Engineer: A lone histidine sits among acidic and hydrophobic side chains at this site on the target, an SMI1/KNR4 family protein from Bacillaceae.

The target sequence is: MMLDEIEDYFEITVKSILKSLSEANNTNNTEIYYYGSKVKYGFNFKEGATDTELRNFETKIGYKIPNDYKEFLQYTNGLEFQNDDAKILDIKEILESYEIFDYPEHMIIIATSLSSQLHIAINLLSSENDNNIYVVDPIADDYFMSIKSNFTEFLNRFLSCYGSDYWNWGLDSSDKVLKIEE

The starting minibinder, 73 residues long, is: MDPQIRRVVNRVIDDLIRENMQYIGRSRQQMVKVEATLDDGSRYTVSMYVFLNFKGDGSVEVHEKVKVKRIPN

The two are predicted to dock like this:
């Protein structure tokens, strides 16, 4: 009934997201509106983690990480936003966060957002692909709120909005800072 | 918190403020680890998360989390 249309439908994966972003980085100075100003939309990629580094990481934290998040770390061990308003942490930064915060051991911090003043975490006790992404205010409390996403969904949205707290958009008016200028 | 360690923490925060003064109207965050040696010779690792909000009026809002761990003799 619509099989030929389904066969043309591409799959959103961590690799497809990052490849598209890397190609865009290489070819232009893309600009977006971000909190009322035109800013450069760009990311700094890092060397991917080796299989040995990933095994050592899992041994140190005592948990397996989700497969889609592992794919991200293999492609780039962390990702820096060129405006410095957000980042996705590398393995070293994640391990350092254990030394600072009294979060449960199964809640690893994987990203930071300055515009929302939140940390983003993966719940390593959740099933591999269901509702394992959470947010926490690192200053006020250690209460973790589910944003009802897996890592792939989070990555797609978080990069698209340049690190904004898109999970709160239903509480406010439409987000004017994501308006694309033609 | 031991007053000597509080002074180390405050010095780190003051240094971070000075190093980031060009970011008026923006926020910065940093994770920092330092060693402190107290007057009695005891040594500690001081691990910090520091959030700085540089307000437009020249003031700085500061929040920090600190963990202190004794380094064995």
């Amino acid at each position: 009934m619509m099989l030929d249309e389904i066969e043309d439908y591409f799959e959103i994966t961590v690799k497809s997201i990052l490849k598209s972003l890397s190609e865009a980085n290489n070819t232009n100075n893309t600009e977006i509106y971000y909190y009322g100003s035109k800013v450069k939309y760009g990311f700094n990629f890092k060397e991917g983690a080796t299989d040995t580094e990933l095994r050592n990481f899992e041994t140190k934290i005592g948990y397996k990480i989700p497969n889609d998040y592992k794919e991200f770390l293999q492609y780039t061990n962390g990702l820096e936003f060129q405006n410095d308003d957000a980042k996705i942490l590398d393995i070293k930064e994640i391990l350092e966060s254990y030394e600072i915060f009294d979060y449960p051991e199964h809640m690893i911090i994987i990203a930071t957002s300055l515009s929302s003043q939140l940390h983003i975490a993966i719940n390593l006790l959740s099933s591999e692909n269901d509702n394992n992404i959470y947010v926490v205010d690192p200053i006020a409390d250690d209460y973790f709120m589910s944003i009802k996403s897996n890592f792939t969904e989070f990555l797609n949205r978080f990069l698209s909005c340049y690190g904004s707290d898109y999970w709160n958009w239903g509480l406010d008016s439409s987000d004017k800072v994501l308006k694309i200028e033609e | 918190m031991d007053p000597q360690i509080r002074r180390v923490v405050n010095r780190v925060i003051d240094d971070l403020i000075r190093e980031n003064m060009q970011y008026i109207g923006r926020s910065r965050q940093q994770m920092v680890k330092v060693e402190a040696t107290l007057d009695d010779g005891s040594r500690y690792t001081v691990s910090m998360y520091v959030f700085l909000n540089f307000k437009g009026d020249g003031s700085v809002e500061v929040h920090e989390k600190v963990k202190v761990k004794r380094i064995p003799n």

Analyst: That histidine is H119, and every residue we discuss from N83 upward is likewise the target's. The binder faces the site with three strands. However plausible they sound, these structures and binding effects are all computed, not measured.

Engineer: Each trial modifies the incumbent, the best design so far. The first combines Q29V and H63W. Binder Q29, on strand 1, rests against target T112 and L114, and H63, on strand 3, against I139. Good or bad for binding?

Analyst: Bad, in the prediction, so the starting design stays. The variant has no reliable placement on the target, which leaves no contacts to show which replacement is responsible.

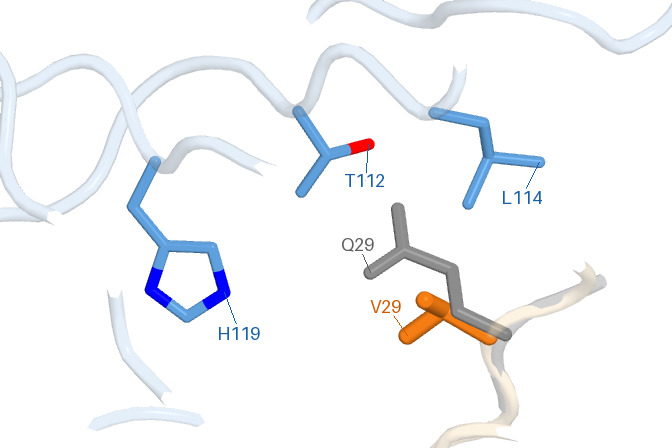
Q29V near target T112, L114 and H119, with the old side chain gray, the new one orange and target residues blue. Only one of the repeated predictions is pictured each time, with dashes for its possible hydrogen bonds; the discussion ignores those that don't recur across predictions.

Engineer: Binder F51, on strand 2, lies against target Q117 and I139. What is the impact of F51Y on binding strength?

Analyst: Predicted strength is essentially unaffected, and F51 stays. Tyrosine hydrogen-bonds to Q117 and still leans on it, but leaves I139. The gain and loss may cancel.

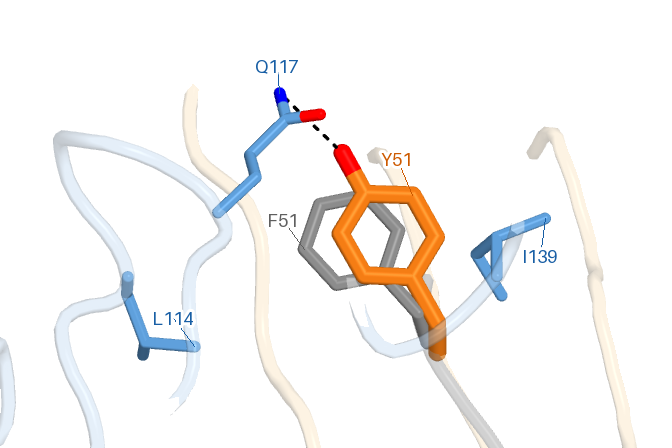
F51Y beside target L114, Q117 and I139.

Engineer: Return to binder Q29, against target T112 and L114. Evaluate the effect of Q29E on affinity.

Analyst: Computed affinity increases, making this the incumbent. E29 keeps both contacts and adds hydrogen bonds to T112 and H119, while binder M31 gains contact with target E93 and E96. Glutamate is about glutamine's size, but both its terminal oxygens accept hydrogen bonds, which probably suits the neighboring hydroxyl and histidine ring.

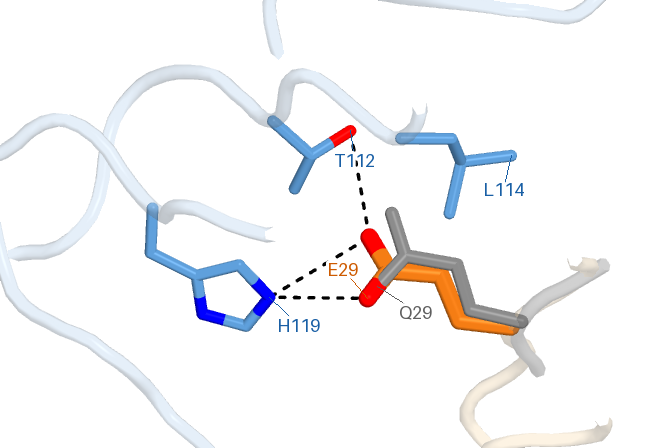
Q29E with target T112, L114 and H119.

Engineer: Binder R26, on strand 1, forms a salt bridge with target D85 and a hydrogen bond to the N83 backbone. H63 touches target I139. Is binding preserved with R26Q and H63R?

Analyst: No, it's predicted to be reduced, and neither is kept. R63 retains I139, hydrogen-bonds to Q117 and pairs with D137, while binder Y49 reaches I139. But Q26 has no lasting partner, binder R28 loses the D84 backbone, and M31 loses E93 and E96. Releasing the acidic loop around D85 may outweigh the gains.

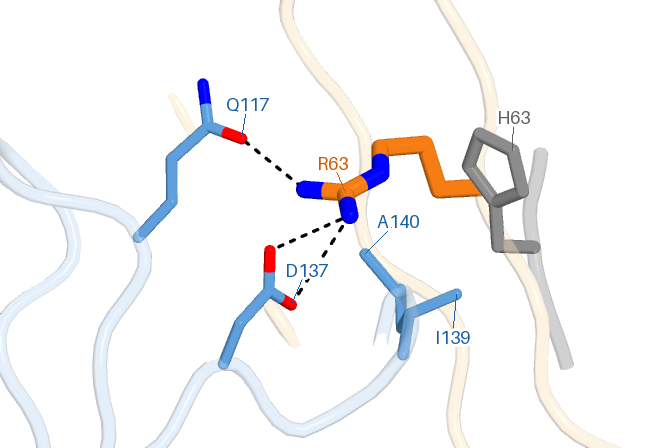
H63R among target Q117, D137 and I139.

Engineer: Binder Y23, in a loop, hydrogen-bonds to target D84, and F51 meets Q117 and I139. Are Y23Q and F51D together good or bad for binding?

Analyst: Very bad, as modelled, so the incumbent stands. No dependable bound arrangement emerges. Aspartate would replace a ring beside I139 with negative charge on an already acidic surface, though losing Y23 could also matter.

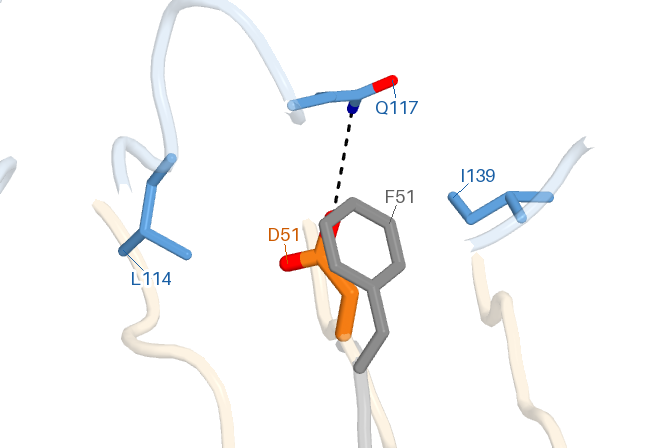
F51D near target L114, Q117 and I139.

Engineer: On strand 3, binder K65 lies against target F101 and pairs with D141. Identify the impact of K65R on binding strength.

Analyst: Predicted strength decreases sharply, and lysine stays. The variant cannot be placed with confidence, so contacts offer no explanation. Since the charge is unchanged, arginine's broader tip may simply fit poorly here.

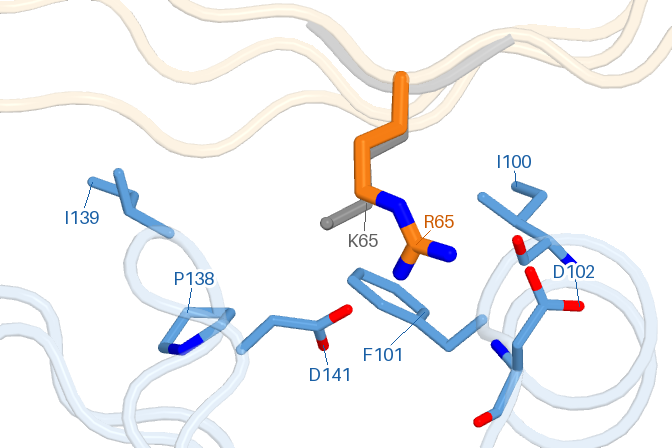
K65R laid onto the earlier design's pose, near target F101, I139 and D141.

Engineer: Binder S27, on strand 1, grazes target L114 and Q117. Y49, on strand 2, sits against F101, H119 and P138. How do S27A and Y49S affect affinity?

Analyst: Expected affinity decreases, and both are dropped. A27 only brushes D84 and L114, and S49 scarcely reaches F101 and H119. The binder shifts: its M31 gains F101 and its K33 gains I100 and the E99 backbone, but R26 and R28 lose their bonds to the acidic loop. Removing the aromatic ring plausibly unseats it, although that replacement isn't isolated.

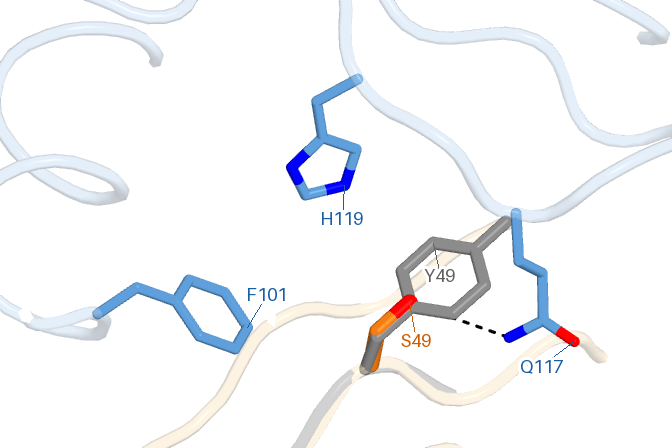
Y49S with target F101, Q117 and H119, the old binder laid onto the new pose.

Engineer: Binder E29 hydrogen-bonds to target T112 and H119 and touches L114. Is binding preserved in the E29P variant?

Analyst: No, predicted binding is greatly reduced, with no trustworthy placement, so E29 remains. Proline cannot make those side-chain bonds and lacks the backbone NH used in strand pairing, so it probably harms both interface and sheet.

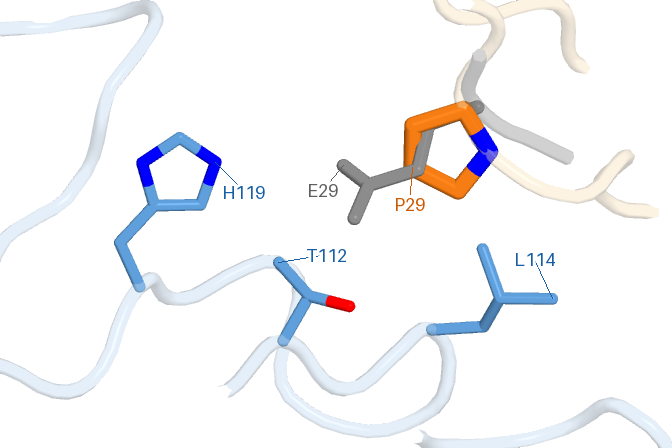
E29P beside target T112, L114 and H119.

Engineer: Binder Y23 bonds to target D84, and K33, on strand 1, forms a salt bridge with E99. Good or bad for binding: Y23R with K33W?

Analyst: Bad, by the prediction, and the incumbent holds. R23 only skims D84, and W33 hardly meets E96. Binder R28 also loses the D84 backbone, and M31 loses E93 and E96. Trading defined polar bonds for glancing contacts is the likely cost, at either position or both.

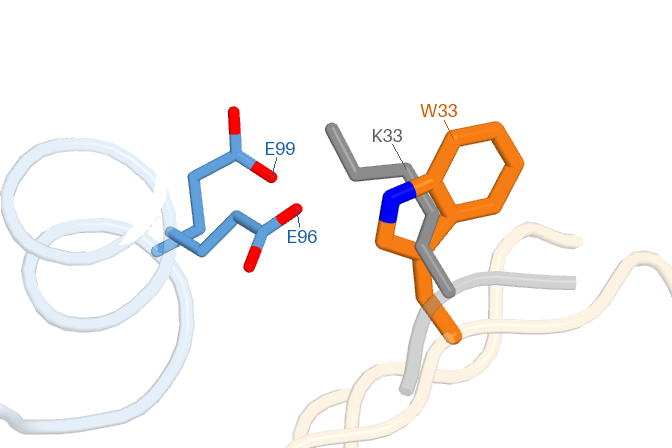
K33W near target E96 and E99.

Engineer: Binder S47, on strand 2, rests on target I100. What does S47V do to binding strength?

Analyst: Modelled strength is about the same, so valine isn't adopted. It also rests on I100, which binder K65 now reaches, but E29 loses its T112 hydrogen bond and M31 loses E93. Extra hydrophobicity alone seems to buy little here.

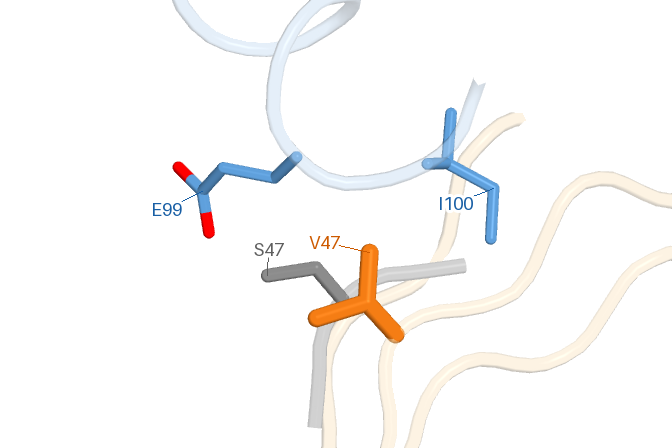
S47V beside target E99 and I100.

Engineer: Binder M31, on strand 1, lies along a target helix at E93, E96, S97 and I100, while H63 touches I139. Evaluate the effect of M31W with H63R on affinity.

Analyst: Predicted affinity increases, and both enter the incumbent. W31 settles against S97, F101 and H119. R63 touches I139, hydrogen-bonds to Q117 and pairs with D137. Binder S47 and K65 gain bonds to the E99 and I139 backbones respectively, and Y49 reaches I139. However, E29 loses its T112 bond, F51 leaves I139 and K65 leaves F101. The broad indole may fill the space by the target's rings better than methionine, but the credit belongs to the pair.

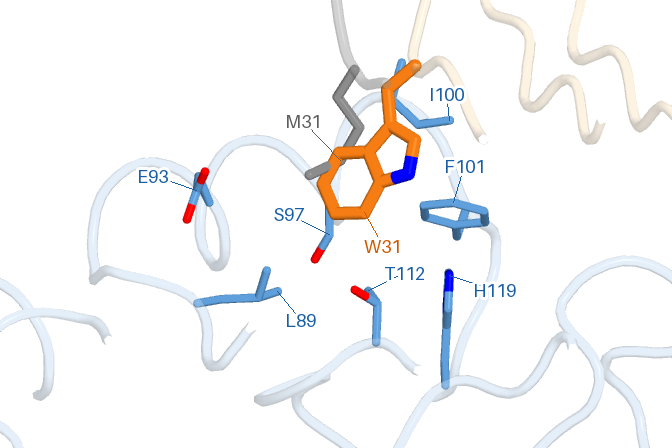
M31W among target S97, I100, F101 and H119.

Engineer: Binder W31 now meets target S97, F101 and H119, while Y44, on strand 2, has no stable target contact. Is binding preserved with W31M and Y44H?

Analyst: No, it's computed to be reduced, so the incumbent stays. M31 only grazes E93, S97, I100 and F101, and H44 has no steady partner either. The backbone bonds from binder S47 and K65 disappear, although E29 regains its T112 bond. This supports a role for tryptophan, but Y44H could affect the binder's own fold.

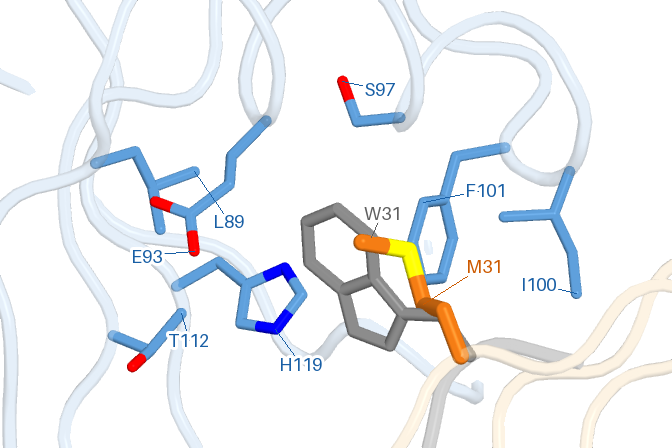
W31M among target E93, S97, I100 and F101.

Engineer: Binder S27 brushes target L114, and S47 touches I100 and bonds to the E99 backbone. Are S27K and S47R good or bad for binding?

Analyst: Good, in the prediction, and both carry forward. K27 lies against L114. R47 keeps touching I100, hydrogen-bonds to its backbone and forms a salt bridge with D102, while binder K67 gains one with D141. Long, positive side chains probably suit a surface mixing hydrophobic patches with acids, though their separate contributions are unknown.

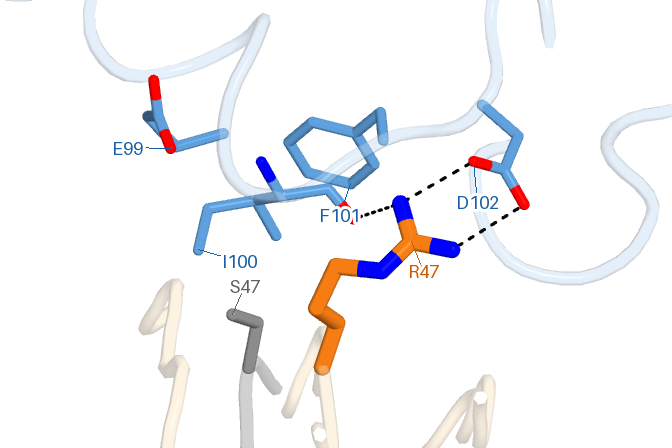
S47R with target E99, I100 and D102.

Engineer: Binder V32, on strand 1, makes only faint contact with target I100. Identify the impact of V32I on binding strength.

Analyst: Expected strength is practically unaffected, and valine stays. Isoleucine meets I100 just as faintly, so its extra carbon apparently adds little.

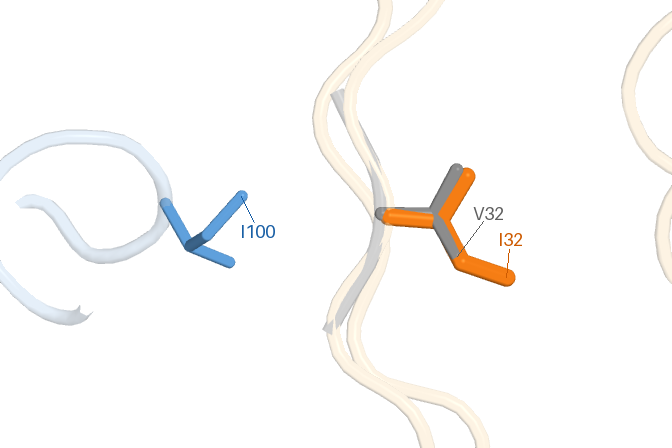
V32I beside target I100.

Engineer: Binder K27 rests on target L114, and Y49 on F101, H119, P138 and I139. What is the effect of K27A with Y49Q on affinity?

Analyst: Predicted affinity decreases greatly, and neither is kept. A27 just skims D84, D85 and L114. Q49 hydrogen-bonds to H119 and the Q117 backbone and keeps P138 and I139, but leaves F101. Binder W31 and K33 gain contacts, while E29 loses L114, R63 loses I139 and K65 loses its backbone bond. The new hydrogen bonds seemingly cannot repay the packing lost across the two replacements.

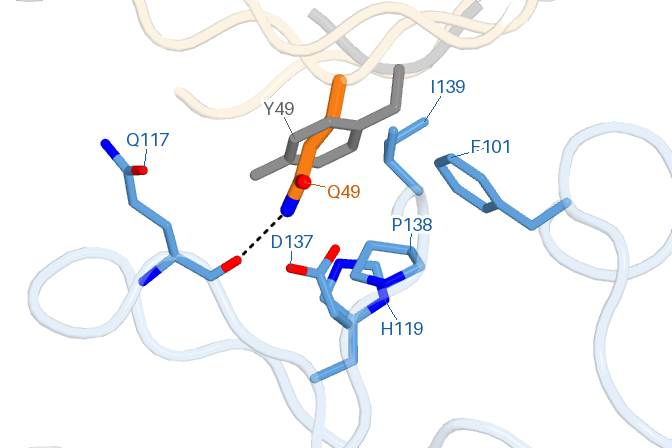
Y49Q among target F101, Q117, H119, P138 and I139.

Engineer: Which design is best overall?

Analyst: The incumbent with S27K, Q29E, M31W, S47R and H63R. It is predicted to bind far better than the start, with a confidently modelled interface.

Its sequence is: MDPQIRRVVNRVIDDLIRENMQYIGRKREQWVKVEATLDDGSRYTVRMYVFLNFKGDGSVEVREKVKVKRIPN

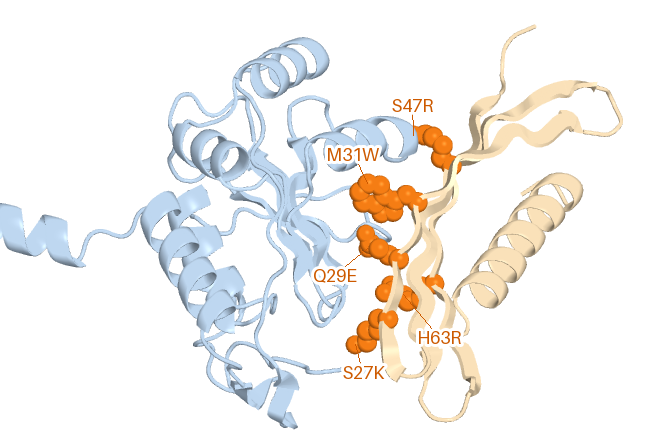
The whole final complex, with the target pale blue, the binder pale orange and side chains that differ from the start as orange spheres.

Engineer: What does this target want from a binder?

Analyst: The predictions favor an aromatic center, with binder W31 and Y49 against target F101 and H119, and F51 against Q117. Beside it they favor glutamate at 29, bonding to H119, the one gain traced to a single replacement.

Around that center they favor long, positive side chains. Binder R26 pairs with target D84, K33 with E99, R47 with D102, K65 with D141, and K67 with both D102 and D141. K27 covers target L114, and R63 engages Q117 and I139.

They disfavor proline at 29 and arginine at 65. On the less certain evidence of paired replacements, they also disfavor removing the rings at 31, 49 or 51, or the charges at 26 or 33. Slightly more hydrophobic side chains at 32 or 47 bring no predicted benefit.